Mutations in a nanobody designed against secondary thiamine-phosphate synthase

The target is secondary thiamine-phosphate synthase, or possibly one domain of it: MPQRTITIATRGQGLYEFTSEAEAMVRQAGLEEGLLTIFVRHTSCSLLIQENADPDVKHDLLTFFSRLVPPSSDPSMRWIVHTLEGPDDMPAHIKSALTAVSIGVPIGEGRLVLGTWQGLYLFEHRDQPHRREIVLHISP

The starting binder is a nanobody (VHH) of 113 residues: QVQLQESGGGLVQPGGSLRLSCAASGTTYGLLGMGWYRQAPGKERELVASIILGIFIAYAESVEGRFTISRDNVKNTLYLQMNSLKPEDTAMYYCRDTISDSWGQGTQVTVSS

Here is the predicted structure of the unmutated complex.
């Protein structure tokens, strides 16, 4: 019971919440206190803990990262040599390197100690749909 | 709101040098994504040089080895050192903040004998 892999089907670049799946696992574990470790088994998506109330926050985050790391076809990205897997591939690796591939969330009173507005998100950086594996691990 | 002001343009002979400056005000810290663009009469605006996160620098092929982009985060200023200038470098030069998608008003560079 201490470890589980979930799969998220993404539909392109975006933030995909999995808070309820993580909360359910923690409830089933029955631990009063502990740590949930979350690990992404990919190099072109990543993890965020971010506001889950206002969709404008997600929109603005996507806009920021797309402006910071444009497609490899953009003139400002001419320094990229890894181009054979499409214009969004190397940018996705860069965005993953700038964000987290593993995060930890404390468990207290038998639940994740998330603030009111905190959601757990997979951050998909590729344009095409993907199936993404996230490993959830509970430790005392 | 980011405001960008270019300076340092002018008339110069072929083979000469100019240093362009772009003063940023309004909110920009660290100058996360900045670039110099140019537009010659009758042509589209083209990237001359960009600097992202202080380490990812790109140059147009026509200026590589002659131009150098740099930044001073204390002064919130972006620079373009232009050496070995050619008549083909004649254009209006613009500073851009990629994050806010803001542009300066431009500074004219004219290279003629």
């Amino acid at each position: 019971m201490p470890q589980r892999t979930i799969t998220i089907a993404t539909r392109g670049q975006g933030l995909y919440e999995f808070t309820s799946e993580a909360e359910a696992m923690v409830r089933q574990a029955g631990l009063e206190e502990g740590l949930l470790t979350i690990f992404v088994r990919h190099t072109s998506c990543s993890l965020l803990i971010q506001e889950n109330a206002d969709p404008d926050v997600k929109h603005d985050l996507l806009t920021f990262f797309s402006r910071l790391v444009p497609p490899s076809s953009d003139p400002s990205m001419r320094w990229i040599v890894h181009t054979l897997e499409g214009p969004d591939d190397m940018p996705a690796h860069i965005k993953s390197a700038l964000t987290a591939v593993s995060i930890g969330v404390p468990i207290g009173e038998g639940r994740l100690v998330l603030g009111t507005w905190q959601g757990l998100y997979l951050f998909e950086h590729r344009d095409q749909p993907h199936r993404r594996e996230i490993v959830l691990h509970i430790s005392p | 709101q980011v405001q960008l002001q270019e300076s340092g343009g002018g008339l110069v002979q072929p083979g000469g040098s100019l240093r362009l400056s772009c003063a940023a005000s309004g909110t920009t810290y660290g100058l996360l994504g900045m670039g110099w663009y140019r537009q010659a009469p009758g042509k589209e605006r083209e990237l001359v040089a960009s600097i992202i996160l202080g380490i990812f620098i790109a140059y147009a092929e026509s200026v590589e080895g002659r131009f150098t982009i740099s930044r001073d985060n204390v002064k919130n200023t972006l620079y373009l050192q232009m050496n070995s200038l050619k008549p083909e470098d004649t254009a209006m030069y613009y500073c851009r903040d990629t994050i806010s998608d803001s542009w300066g008003q431009g500074t004219q560079v004219t290279v003629s004998s």

Residues are numbered sequentially along each chain, not by an antibody scheme. The site on the target comprises F64, R67, L68 and L98 in helices, and P70, P75, S76, M77, R78 and W79 in loops. At the start, the nanobody meets the helices with L32 of CDR1, L53 of CDR2, and T98 and I99 of CDR3. It meets the loops with S50, F56 and A58 of CDR2 and the framework residues L47 and E61. All structures and outcomes here are computed, and none comes from an experiment. Each mutant is made from the running best and compared with it.

1. In G33K/I52L, the old CDR1 glycine has no stable contact, and the CDR2 isoleucine only grazes target L68, S76 and M77. The modelled interaction gets stronger, and this becomes the running best. K33 lies against target L68 and hydrogen-bonds to its backbone and to S76, while L52 also settles against L68. Binder L53 and T98 lose their packing, but a lysine linking helix to loop and a better-fitting leucine plausibly outweigh that.

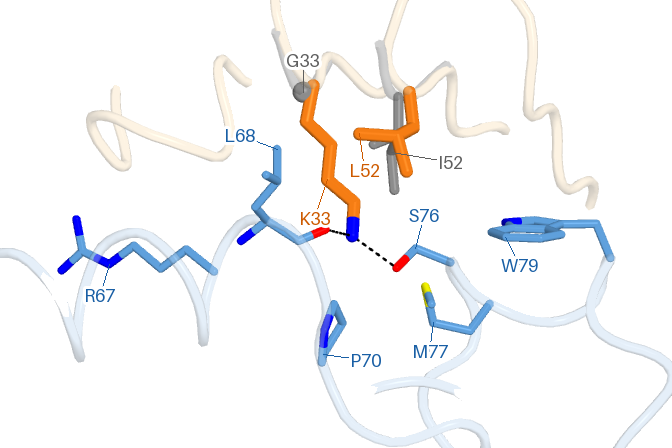
G33K and I52L near target L68, S76 and M77, with old side chains in gray, new ones in orange and target residues in blue. Only one of the repeated predictions is pictured each time, with dashes for its possible hydrogen bonds; a bond that most other predictions lack is treated as absent in the text.

2. L32Y/A58V alters a CDR1 leucine resting on target F64 and L68 and a CDR2 alanine against S76. The mutant is a poorer predicted binder and is set aside. It cannot be placed reliably on the target, so its contacts are unknown. Either larger side chain could crowd a close fit.

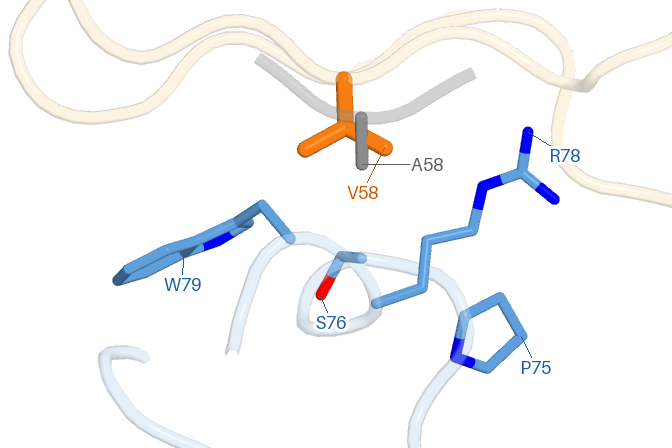
A58V beside target P75, S76, R78 and W79.

3. K33R/I57K replaces the lysine linking target L68 and S76, along with a CDR2 isoleucine that brushes W79. The pair is predicted to be harmful and is dropped. R33 keeps the hydrogen bonds but leans on target P70 instead of L68, and K57 remains peripheral. The lost packing may matter, as may the added positive charge at an arginine-bearing site.

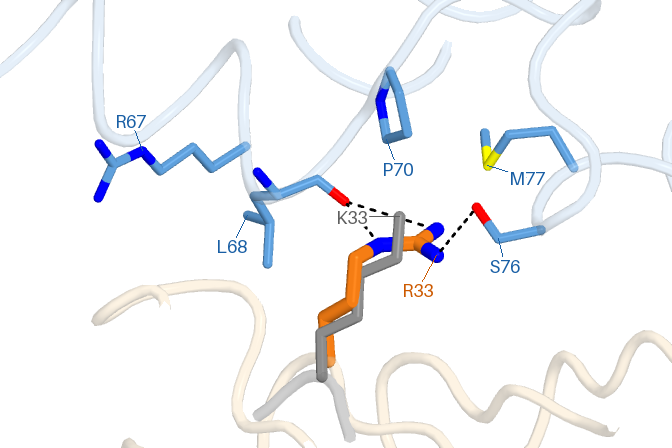
K33R among target R67, L68, P70, S76 and M77.

4. K33A/S100A changes the same lysine and a CDR3 serine at the edge of target R67. The modelled interaction weakens, so the running best stands. A100 is as marginal as the serine, while A33 has no lasting contact. Binder T98 regains target R67, but L32 loses F64. The likeliest cost is that a methyl group can neither reach across the gap nor form hydrogen bonds.

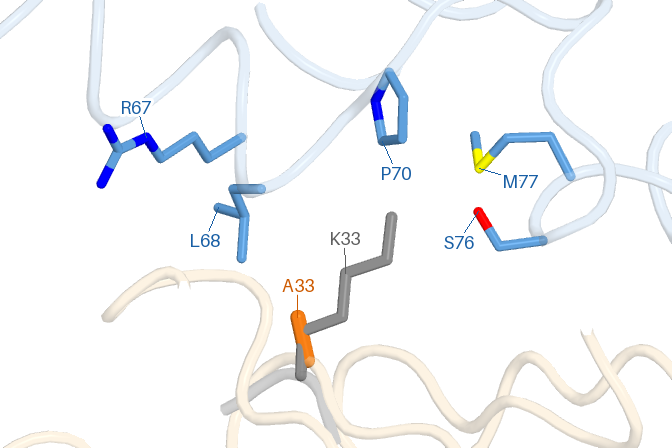
K33A with target L68, S76 and neighbouring residues.

5. A58I/Y59W changes adjacent CDR2 residues: the alanine against target S76 and a tyrosine with a backbone hydrogen bond to R78. This is a far poorer predicted binder and is not kept. No dependable complex emerges. As with mutant 2, a branched residue at 58 may not fit beside the target loop, although the tryptophan could also be responsible.

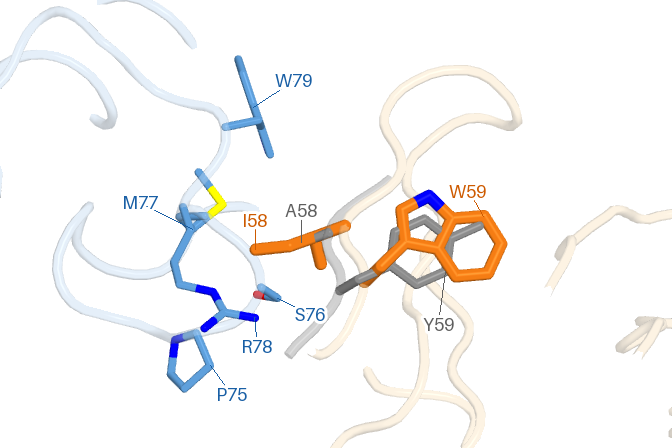
A58I and Y59W along the target loop from P75 to W79.

6. K33R/I99V pairs arginine at the linking position with a shorter CDR3 residue. The old I99 contacts target F64, R67 and L68 and has a backbone hydrogen bond to R67. Predicted binding falls sharply, and the mutant is discarded. Its position on the target is uncertain. Since R33 still allowed a defined complex in mutant 3, suspicion falls on valine underfilling the hydrophobic patch.

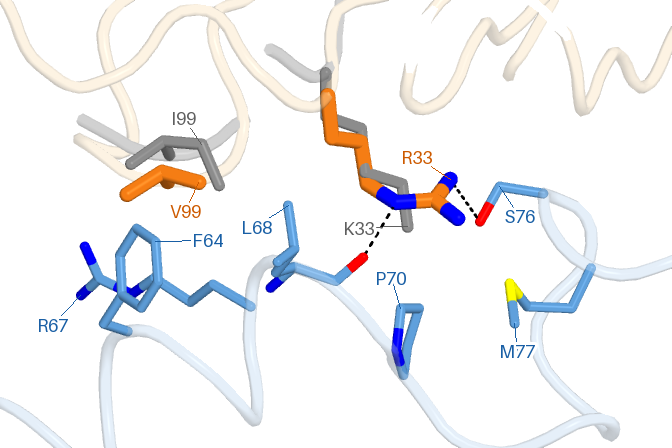
K33R and I99V near target F64, R67, L68 and S76.

7. L32Y/L52W puts aromatic rings in place of two leucines, L32 against target F64 and L68, and L52 against L68. The modelled interaction gets much weaker, and neither mutation is retained. No trustworthy arrangement is found. The rings may be too bulky here, and Y32 is shared with mutant 2, though it is never tested alone.

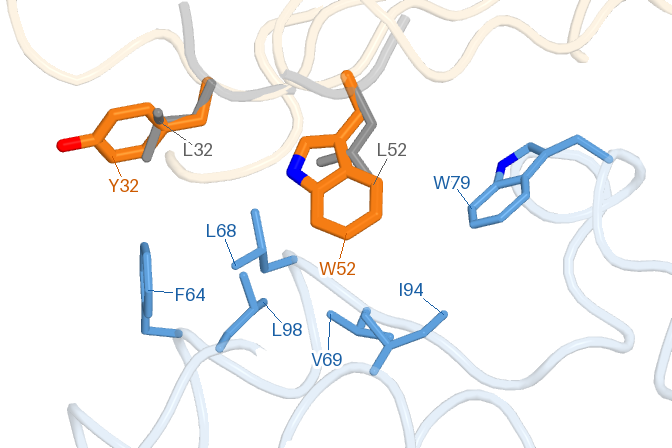
L32Y and L52W near target F64, L68, W79 and L98.

8. Y29F/L53F changes a CDR1 tyrosine and a CDR2 leucine, neither of which holds a consistent contact in the running best. The combination is predicted to be helpful, and both mutations are carried forward. F29 still makes no regular contact, but F53 reaches target L68, and K33 gains a hydrogen bond to the backbone of R67. The larger ring probably restores hydrophobic cover lost in mutant 1, though an indirect effect of F29 is possible.

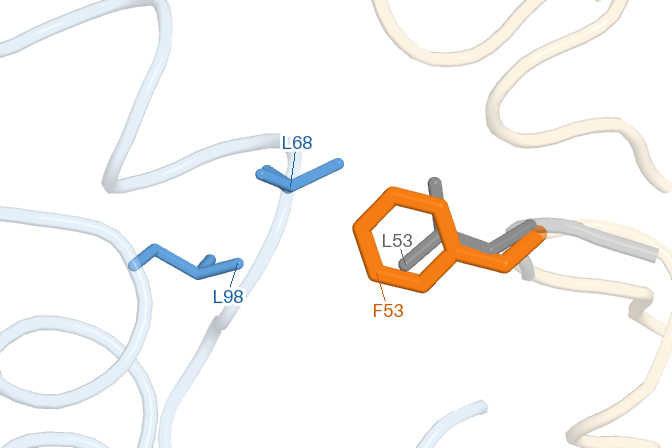
L53F beside target L68 and L98.

9. K33R/I57V replaces the lysine, now hydrogen-bonded to target S76 and the backbones of R67 and L68, and the isoleucine skimming W79. The result is a poorer predicted binder, leaving mutant 8 as the running best. R33 touches target L68 and P70 and keeps its bonds to L68 and S76, but not to R67. V57 stays peripheral, and binder S50 gains a hydrogen bond to the S76 backbone. These contacts do not clearly explain the decline, but together with mutant 3 it suggests that lysine fits better than arginine.

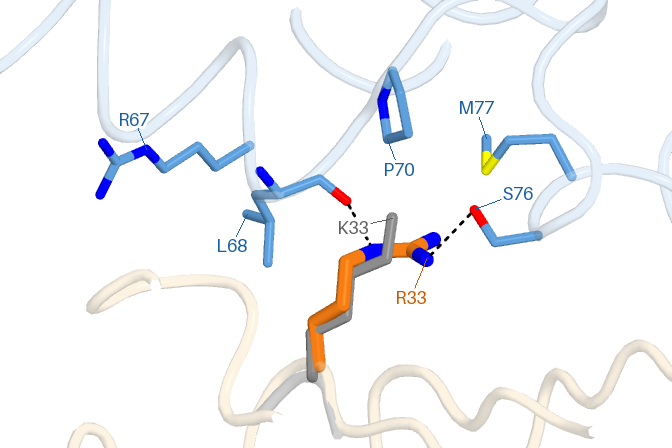
K33R near target R67, L68, P70 and S76.

10. K33M/I99W alters both the linking lysine and the isoleucine against target F64 and L68. The pair is predicted to be very harmful and is rejected. The model gives no reliable binding geometry. Methionine has roughly lysine's reach without its hydrogen-bond donor, and tryptophan may overfill the space at 99.

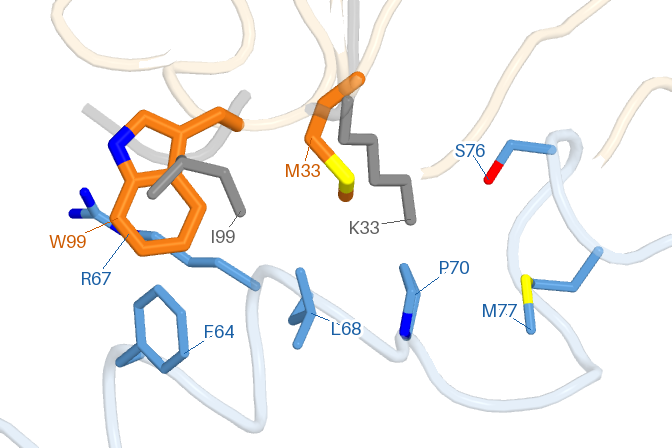
K33M and I99W facing target F64, R67, L68 and S76.

11. I57Y/I99Y substitutes tyrosine for the isoleucine near target W79 and for the one on F64 and L68. The modelled interaction is far weaker, and the running best is unchanged. The complex is again poorly defined. With mutants 6 and 10, this suggests that position 99 needs isoleucine's particular shape, although each includes a second mutation.

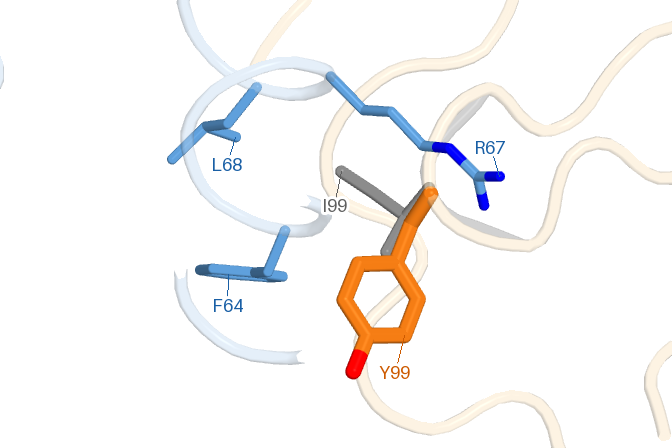
I99Y, laid onto the earlier design's pose, with target F64, R67 and L68.

12. F53L/T98R reverts the phenylalanine on target L68 and changes a CDR3 threonine that just reaches R67. A much poorer predicted binder results, and it goes no further. No convincing placement is obtained. Earlier designs tolerated L53, so the new arginine is the likelier cause, perhaps through repulsion from target R67.

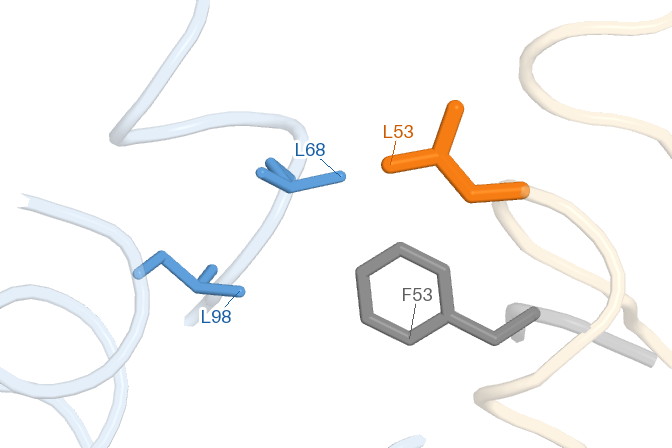
F53L beside target L68 and L98.

13. K33F/I57P replaces the lysine joining target R67, L68 and S76 and the isoleucine bordering W79. Predicted binding drops steeply, and both mutations are abandoned. The nanobody has no well-defined position on the target. Phenylalanine cannot supply the lysine's hydrogen bonds, and proline may distort the CDR2 backbone.

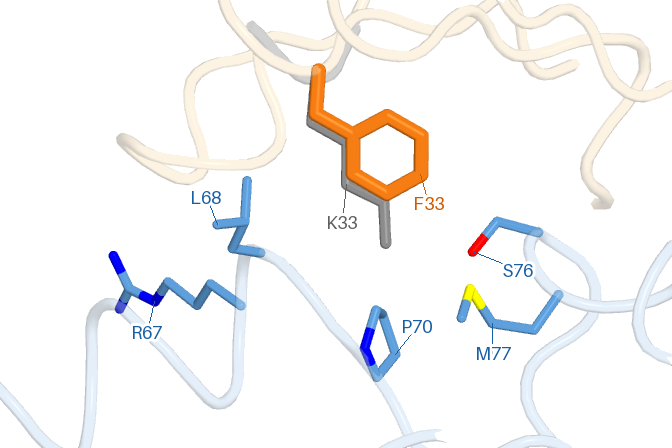
K33F among target R67, L68, P70, S76 and M77.

14. T98F/D101E changes two CDR3 residues that only graze target R67. The modelled interaction strengthens, making this the new running best. F98 rests against target S76, and E101 lies along R67 and forms a salt bridge with it, while K33 loses its bond to the R67 backbone. Glutamate's extra methylene probably brings the charge within reach, and the ring may add buried surface.

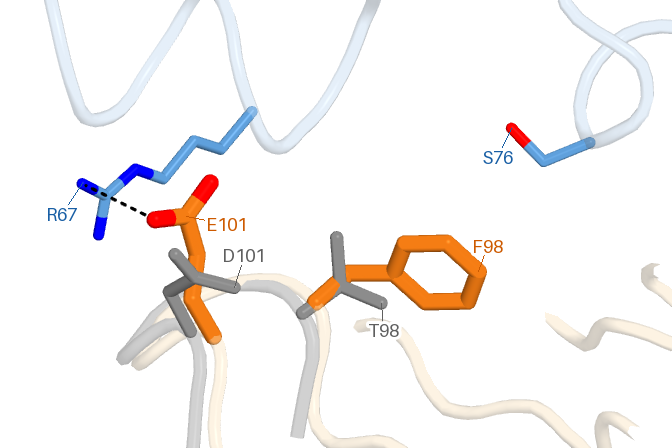
T98F and D101E with target R67 and S76.

15. F56L/E101D replaces the CDR2 phenylalanine on target W79 and the glutamate paired with R67. These mutations are predicted to be harmful and are not adopted. L56 still contacts W79, but D101 loses the salt bridge and scarcely reaches R67. This supports the need for a longer acid, though losing the aromatic ring at 56 may contribute.

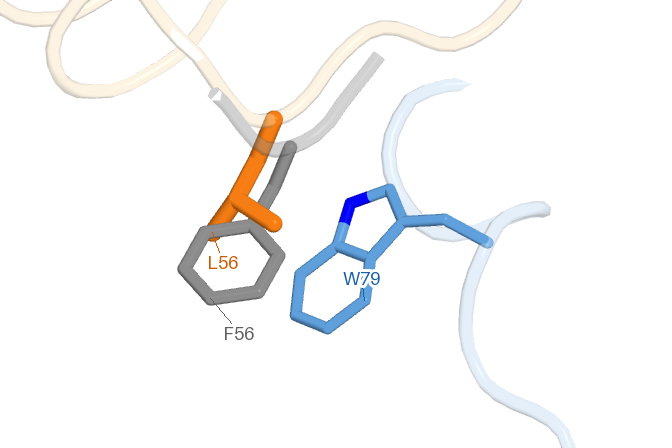
F56L against target W79.

The best design overall is mutant 14, which carries Y29F/G33K/I52L/L53F/T98F/D101E. It is a far better predicted binder than the start, and its interface is modelled with confidence.

Its sequence is: QVQLQESGGGLVQPGGSLRLSCAASGTTFGLLKMGWYRQAPGKERELVASILFGIFIAYAESVEGRFTISRDNVKNTLYLQMNSLKPEDTAMYYCRDFISESWGQGTQVTVSS

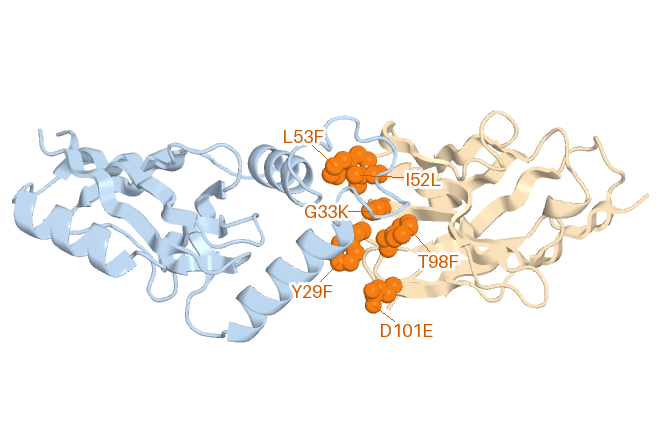
The final complex, with the target in pale blue, the binder in pale orange and side chains that differ from the start as orange spheres.

The predictions favor a binder that covers the target's hydrophobic F64, L68 and L98 with closely fitted side chains: leucine at 32 and 52, phenylalanine at 53 and isoleucine at 99. They favor lysine at 33 to hydrogen-bond to the L68 backbone and S76, and glutamates at 101 and 61 to pair with target R67 and R78. Around the target's loops, the best model places L47, the small S50 and A58, and F98 against S76, with F56 on W79. Because the mutations come in pairs, individual effects remain inferences. With that caveat, the predictions argue against replacing K33 or I99, large rings at 32 and 52, branched residues at 58, a shorter acid at 101, and positive charge at 98, close to target R67.